Nanobody substitutions against large ribosomal subunit protein uL18

The target is large ribosomal subunit protein uL18, with the sequence: MISKPDKNKTRQKRHTRVRGKISGTADCPRLNVFRSNKNIYAQLIDDVAGVTLASASTLDKEVKVEGTKVEQAQQVGALVAQRAVKAGHKVVVFDRGGYLYHGRIAALATAARENGLEF

The starting nanobody, numbered sequentially along its chain, is: QVQLVETGGGLVQAGGSLRLSCAASGRISSYELMAWFRQAPGTEREFVALIAKGGQTMYADSVKGRFVISRDNDKNMAYLQMNSLKSEDTAIYYCGAEGDTDDDNEPVNDYGLYWGQGTQVTVSS

Modelled complex:
């Protein structure tokens, strides 16, 4: 018995061969990370709907500015993951935004996994 | 040597709109990030919205869907369109900007941003 998908009308399952691009959906949102010289930002994005489902950054009051930039990135990863889990999200696809997977990016990702995100 | 000037504040009725502008000038020609914060009496300064040079935006939950941040990179301007204003939006709004490099003269403040003087927004009921 095949359940009839009430097919989200926006669920366009076109196989797009976009090299180097990662796309998020409501069921598997994209955890996007970007950074600047002094700050780091994480967003959980549904690219199909064009909305941000959760976000966190070093500009949040919950992130203590003391410590290293890596330690601050850990806080951002934990915070975005906690917010994402509270919003009902768990399995995500990680988008490191062209950054190498070490330093602040790796710290953010590790903390996000430790706080409930799977990727 | 770096100045941020906010304009566009004022008194507005609840449900109304305002558009804030922030002009950045001085020795820095490109800002990685421009942001708006606000501070109501008796509270800590809180994040409102940011926009990165590449166009990525983030919003505080309290303003999402009502406020829209934008920027003009060529002019080093940031804008905050505030719609459906509520009395709890009453605050001094500060523009913040992050330069492209560390600087010995960078202010020691929250978040490592240069700050403007602020512009008052008052939403009457």
């Amino acid at each position: 018995m095949i359940s009839k998908p009430d097919k989200n009308k926006t669920r366009q399952k076109r196989h797009t061969r976009v090299r180097g691009k990662i796309s998020g959906t409501a069921d598997c949102p994209r955890l996007n990370v970007f950074r600047s010289n002094k700050n780091i930002y994480a967003q959980l994005i549904d690219d199909v709907a064009g909305v941000t489902l959760a976000s966190a950054s070093t500009l949040d009051k919950e992130v203590k500015v003391e410590g290293t930039k890596v330690e601050q990135a850990q806080q951002v990863g934990a915070l975005v993951a906690q917010r994402a889990v509270k919003a009902g999200h768990k399995v995500v696809v990680f988008d490191r935004g062209g950054y190498l997977y070490h330093g602040r990016i790796a710290a953010l990702a590790t903390a996000a996994r430790e706080n409930g995100l799977e990727f | 040597q770096v100045q941020l000037v906010e304009t566009g504040g004022g008194l507005v009725q609840a449900g109304g709109s305002l558009r804030l502008s922030c002009a950045a000038s001085g020795r820095i020609s490109s800002y990685e990030l421009m942001a708006w914060f606000r501070q109501a009496p008796g509270t800590e300064r809180e994040f409102v919205a940011l926009i990165a040079k590449g166009g990525q935006t983030m919003y505080a939950d309290s303003v999402k869907g009502r406020f829209v941040i934008s920027r003009d990179n060529d002019k080093n301007m940031a804008y905050l369109q505030m719609n459906s204003l509520k009395s709890e939006d009453t605050a001094i709004y500060y523009c913040g900007a992050e330069g492209d490099t560390d600087d010995d003269n960078e202010p020691v403040n929250d978040y490592g941003l240069y700050w403007g003087q602020g512009t008052q927004v008052t939403v009457s009921s």

All structures and outcomes here come from a prediction model rather than measurement, and real binding may differ.

Round 1 makes E98→N and G112→H in the binder's CDR3. E98 hydrogen-bonds to the target's S36 and N39 and the backbone of N37 and K38, while G112 grazes K38. The variant is a far poorer predicted binder than the starting design, which remains the reference. It has no reliable placement on the target. Shorter, neutral asparagine may be unable to sustain glutamate's network, though the bulk added at 112 could also be responsible.

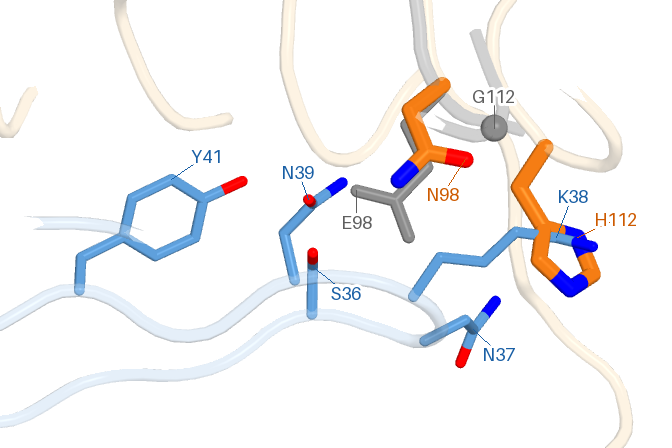
E98→N and G112→H laid onto the earlier pose near target S36 to N39 and Y41, with old side chains gray, new ones orange and target residues blue. Each close-up shows one of several predicted models, with close polar atoms joined by dashes; the text counts only contacts that most of the models share.

Round 2 tries D102→N and G112→L, at two CDR3 positions that only brush the target's K38. Again the result is a far poorer predicted binder, with no dependable pose. Removing a negative charge near lysine could hurt, as could crowding the space glycine leaves open.

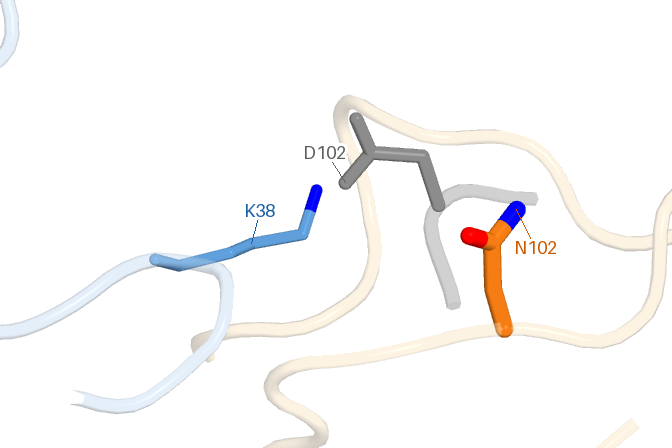
D102→N laid onto the earlier pose beside target K38.

Round 3 pairs L33→I in CDR1 with Y111→H in CDR3. L33 rests against the target's Y41, while Y111 contacts T58 and L59 and bonds to N39 through its own backbone. This gives a better predicted binder, which becomes the reference. I33 touches target S36 as well as Y41. H111 keeps the N39 and L59 contacts, reaches V65 and adds a hydrogen bond to the T58 backbone. Binder G99 and D100 lose their bonds to target N37, and binder L50 leaves target L59. A smaller polar ring may suit this loop, but the isoleucine could share the credit.

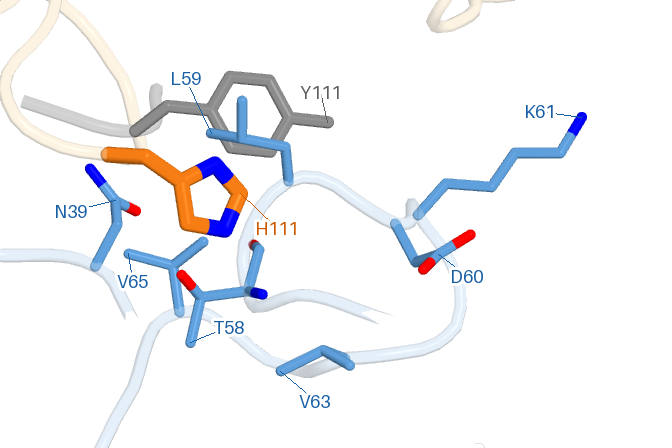
Y111→H among target N39, T58, L59 and V65.

Round 4 changes the same positions with I33→E and H111→N, replacing the residues that meet target S36 and Y41 and the patch around T58. The pair makes a far poorer predicted binder, and the model cannot dock it with confidence. A charge is probably unwelcome against Y41's ring, and asparagine offers L59 less surface than histidine does.

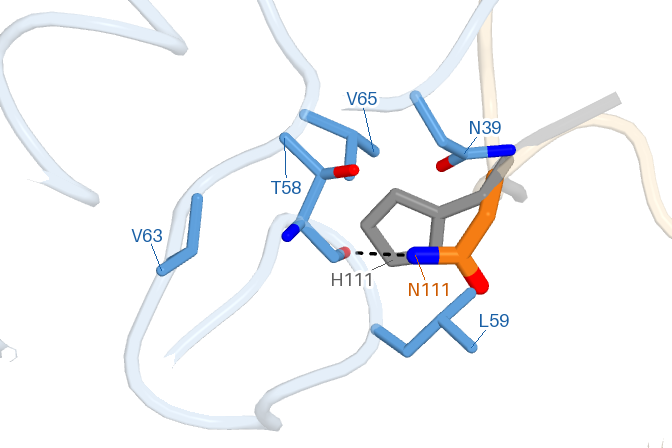
H111→N near target N39, T58, L59 and V65.

Round 5 introduces T57→I in CDR2 and G99→P in CDR3. T57 bonds to the target's Q43 through its backbone, and G99 has no consistent contact. A better predicted binder results, and both substitutions enter the reference. I57 keeps the bond, P99 skims target N37, and binder H111 loses target V65. The contacts do not explain the gain, though proline may steady the loop next to E98.

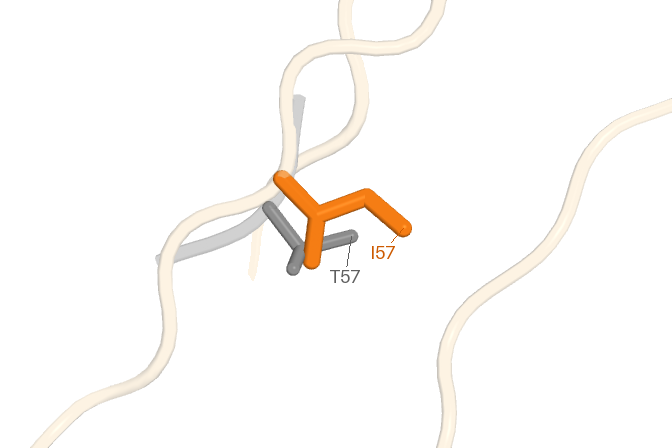
T57→I, with no target residue close enough to draw.

Round 6 combines T101→A and G112→F, where the old residues lightly touch target N37 and K38 respectively. The design is a far poorer predicted binder. A101 settles against target S36 and N37, F112 still only grazes K38, and binder I33 and A52 gain contact with target F34. However, three hydrogen bonds disappear: binder E98 to target N37, H111 to N39, and K64 to T52. The extra packing apparently cannot make up for them.

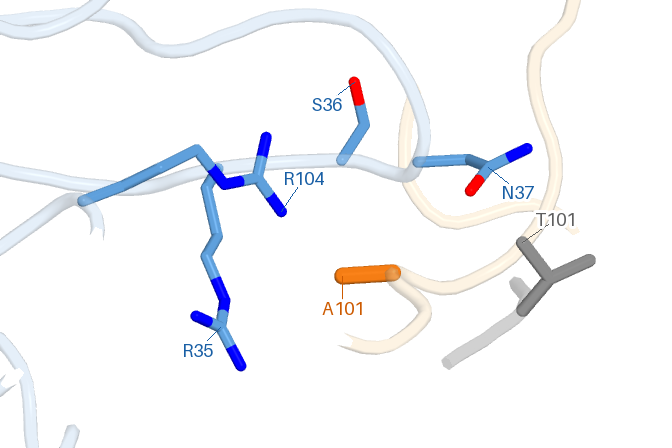
T101→A near target R35, S36 and N37, with the old binder laid onto the new pose.

Round 7 makes L50→Q and G54→F in CDR2. L50 lies against the target's F34 and Y41, and G54 makes no lasting contact. Compared with the reference, this is a far poorer predicted binder, and its placement is uncertain. Glutamine may be too polar for those aromatic rings, or the loop may need glycine's flexibility.

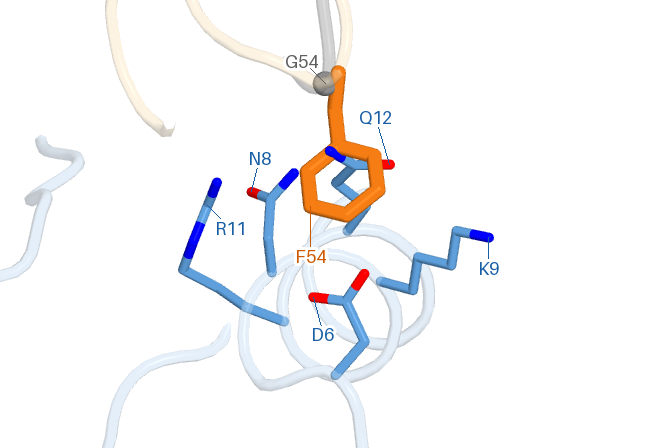
G54→F laid onto the earlier pose near target D6, N8, K9, R11 and Q12.

Round 8 brings D102→E and E106→P to CDR3. In the reference, D102 brushes target N37 and E106 has no regular partner. The outcome is a far better predicted binder, which takes over as the reference. Both positions stay as peripheral as before, while binder M58 gains target S55 and binder L50 loses target F34. Such small shifts hardly account for the improvement, which may instead come from the loop's shape.

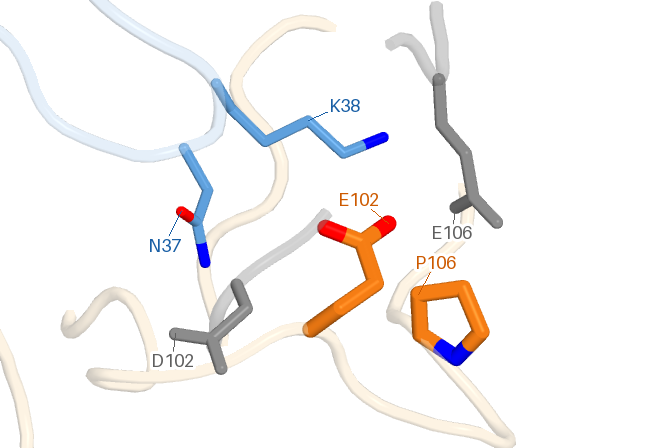
D102→E and E106→P near target N37 and K38, with the old binder laid onto the new pose.

Round 9 tests M58→H in CDR2 and D110→M in CDR3. M58 spreads across target F34, Y41, Q43, S55 and A56, and D110 touches target V65. Together they yield a far poorer predicted binder. H58 hydrogen-bonds to S55 and keeps A56 but gives up F34, Y41 and Q43, while M110 has no stable contact. Flexible, nonpolar methionine probably covers these strands better than a polar ring can.

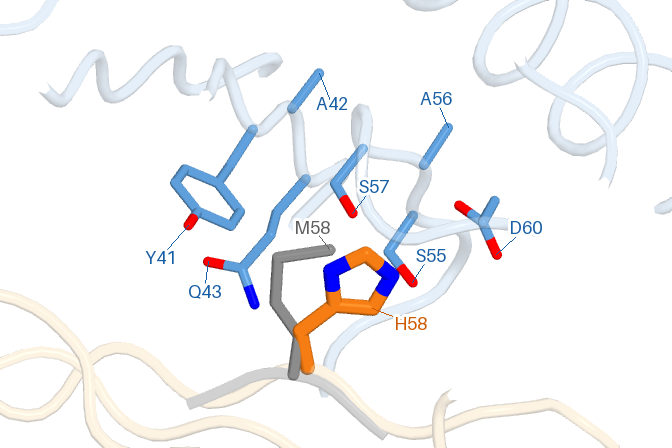
M58→H facing target Y41 to Q43 and S55 to S57.

Round 10 makes I57→P and T101→V. I57 holds the backbone bond to target Q43, and T101 sits at the fringe of target N37. The variant proves a far poorer predicted binder, although both contacts survive. They leave the drop unexplained, but proline might strain the backbone beside M58.

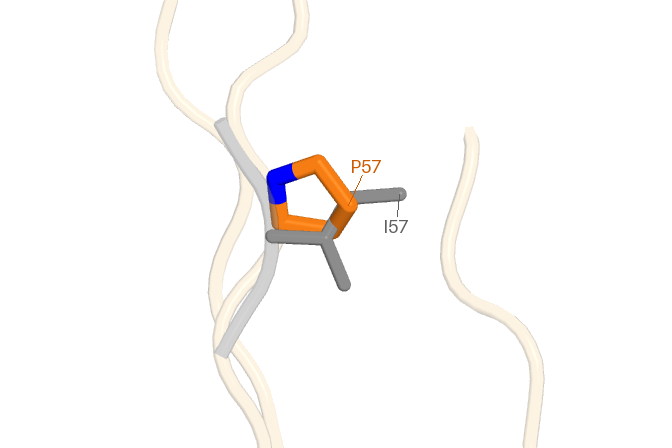
I57→P, with no target residue within drawing range.

Round 11 combines the reversal E102→D with L113→I. E102 grazes target N37, and L113 is in slight contact with target N39 and L59. Conservative as the substitutions are, they produce a far poorer predicted binder. Their own contacts persist, but binder F47 loses target L59 and binder M58 loses target S55 and A56, suggesting a small shift in how the nanobody sits.

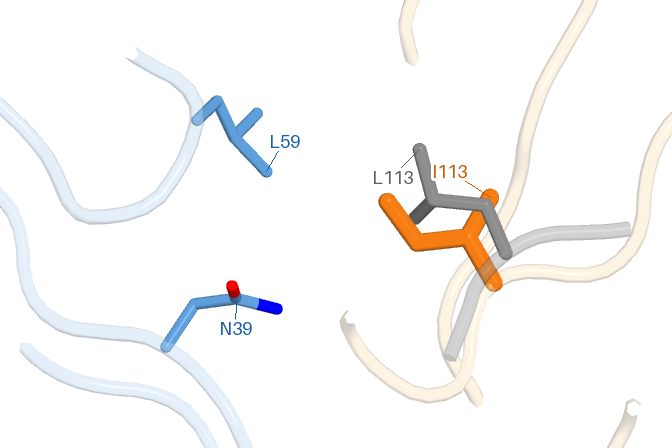
L113→I beside target N39 and L59.

Round 12 applies E98→Y and P99→R. E98 bonds along the target's S36 to N39 stretch, while P99 just reaches N37. This design is a far poorer predicted binder and finds no convincing pose. As in round 1, losing the carboxylate is a likely cause, and arginine also brings positive charge toward target K38.

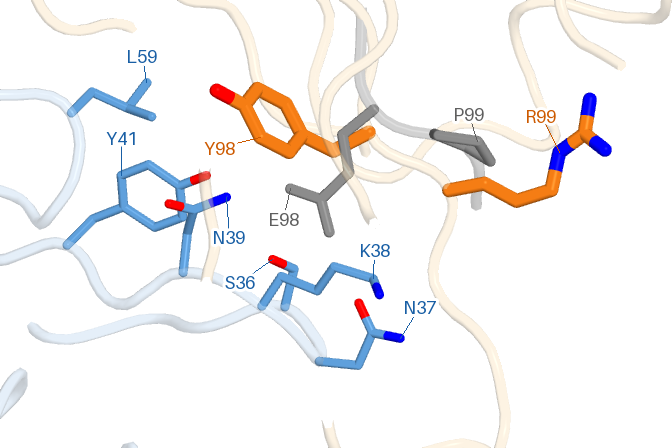
E98→Y and P99→R near target S36 to N39, Y41 and L59.

Round 13 pairs D100→M with H111→V. D100 skims target N37, and H111 bonds to target N39 and T58 while leaning on L59. The result is a poorer predicted binder. M100 gains a backbone bond to N37, and V111 keeps N39 and L59. Valine has no polar group to offer the T58 backbone, and losing that bond may explain the decline.

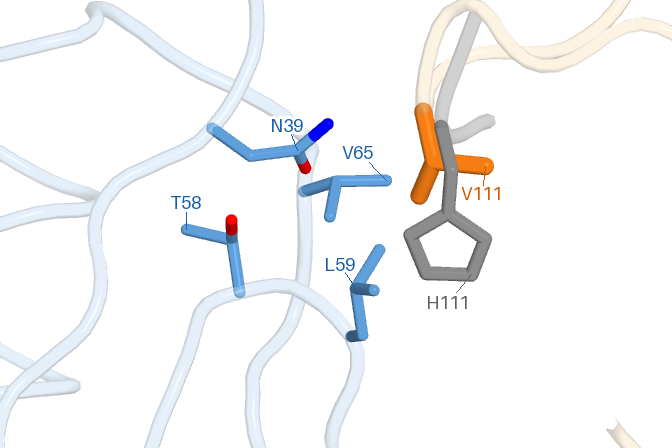
H111→V near target N39, T58, L59 and V65.

Round 14 alters CDR1 with E32→P and the reversal I33→L. E32 rests on target S36, and I33 on target Y41. Against the reference, the variant is a poorer predicted binder. L33 still meets Y41, but P32 has no consistent partner, so the cost may lie in the missing S36 contact or a stiffer loop.

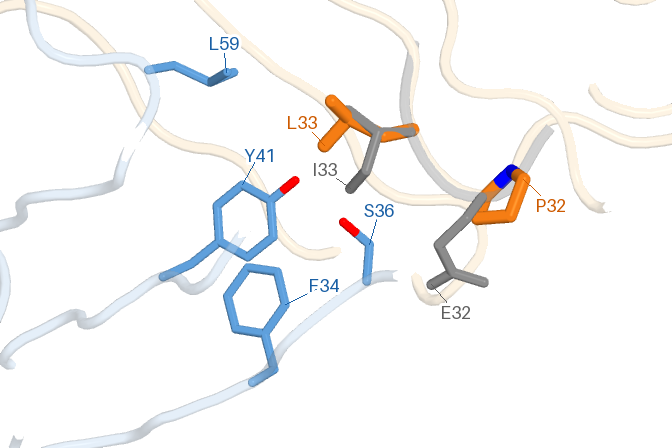
I33→L and E32→P near target F34, S36, Y41 and L59.

Round 15 makes I33→E and L50→Y, changing two residues that both press against target Y41. A far poorer predicted binder emerges, with no trustworthy pose. Together with rounds 4 and 7, this suggests that Y41 prefers aliphatic neighbors to charged, polar or bulkier ones.

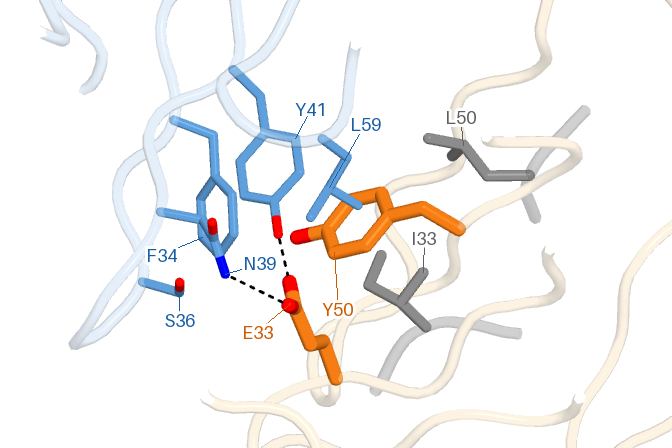
I33→E and L50→Y near target F34, S36, N39, Y41 and L59.

Round 16 tries M58→Q and H111→Q, replacing the methionine spanning the target's strands and the histidine at target N39, T58 and L59. The two glutamines give a far poorer predicted binder. Q111 preserves all of histidine's contacts, and binder L50 gains target L59. Q58 bonds to the target's A42 backbone and keeps Y41 and S55, but loses F34, Q43 and A56. As in round 9, a hydrogen bond seems a poor trade for broad nonpolar coverage.

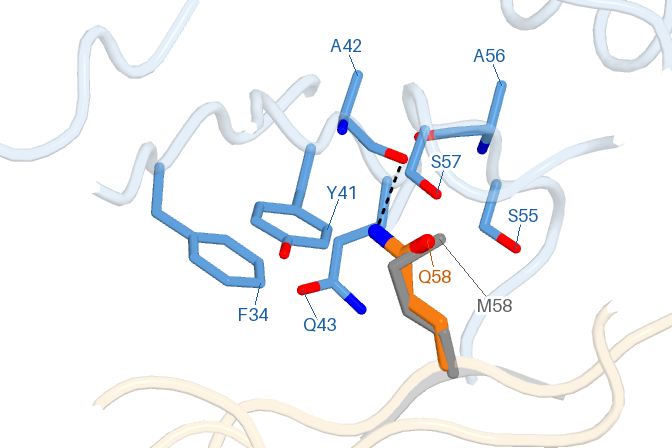
M58→Q facing target F34, Y41 to Q43 and S55 to S57.

Round 17 introduces A52→P and I57→L in CDR2. A52 brushes target F34, and I57 bonds through its backbone to target Q43. This is a far poorer predicted binder. L57 keeps the bond, P52 sits more firmly against F34, and binder Q56 reaches target I45. Meanwhile, binder M58 loses target S55 and A56, so a reshaped loop may be drawing it off that strand.

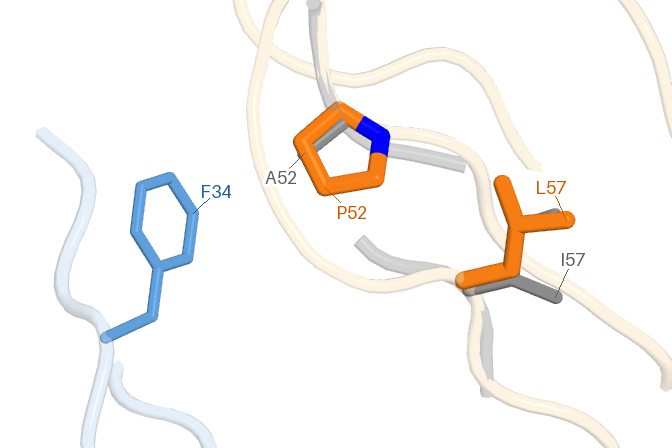
I57→L and A52→P beside target F34.

Round 18 combines the reversal I57→T with G112→W, at the positions that bond to target Q43 and graze target K38. The variant comes out a far poorer predicted binder. T57 retains the bond and W112 lies against K38, but binder K64 loses its bond to the target's T52 backbone. Every design with a side chain at 112 fares badly, hinting that glycine's small size or flexibility matters, though each carries a second substitution.

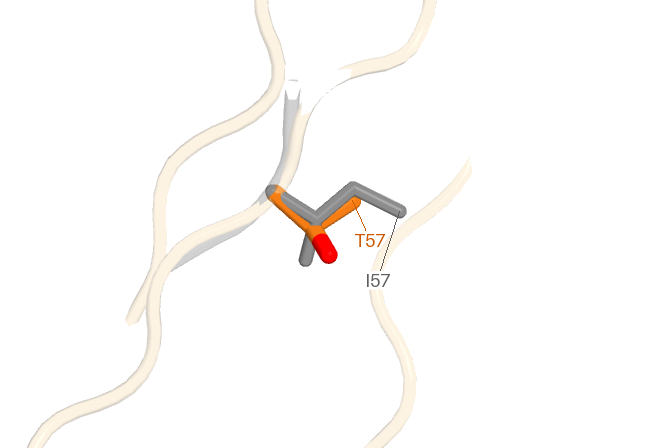
I57→T, with no target residue near enough to show.

The best design is the reference from round 8, carrying L33→I, T57→I, G99→P, D102→E, E106→P and Y111→H. It is a far better predicted binder than the start, and its interface is modelled with confidence. Its sequence is: QVQLVETGGGLVQAGGSLRLSCAASGRISSYEIMAWFRQAPGTEREFVALIAKGGQIMYADSVKGRFVISRDNDKNMAYLQMNSLKSEDTAIYYCGAEPDTEDDNPPVNDHGLYWGQGTQVTVSS

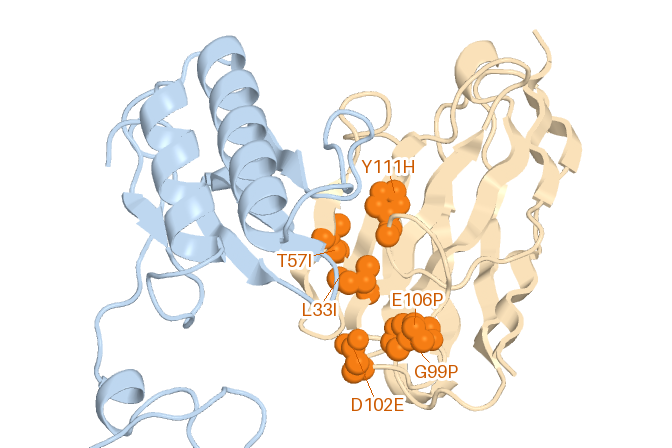
The final complex, with the target pale blue, the binder pale orange and side chains that differ from the start as orange spheres.

The predictions favor a binder that covers the target's strands with nonpolar side chains and meets its loops with hydrogen bonds. On the strands, that means aliphatic I33 and L50 against target Y41, and flexible M58 across target F34, Y41, Q43, S55 and A56. At the loops, it means the carboxylate of E98 for target S36 to N39, the polar ring of H111 at the target's T58 backbone, and framework F37 and F47 against target L59.

The predictions also favor I57, P99, E102 and P106 in the binder, perhaps for loop shape, since their side chains touch little of the target. They weigh against charged or polar residues at binder positions 33, 50 and 58, replacing E98, and adding bulk at G112. Because the substitutions all come in pairs, each of these single-position preferences remains an inference.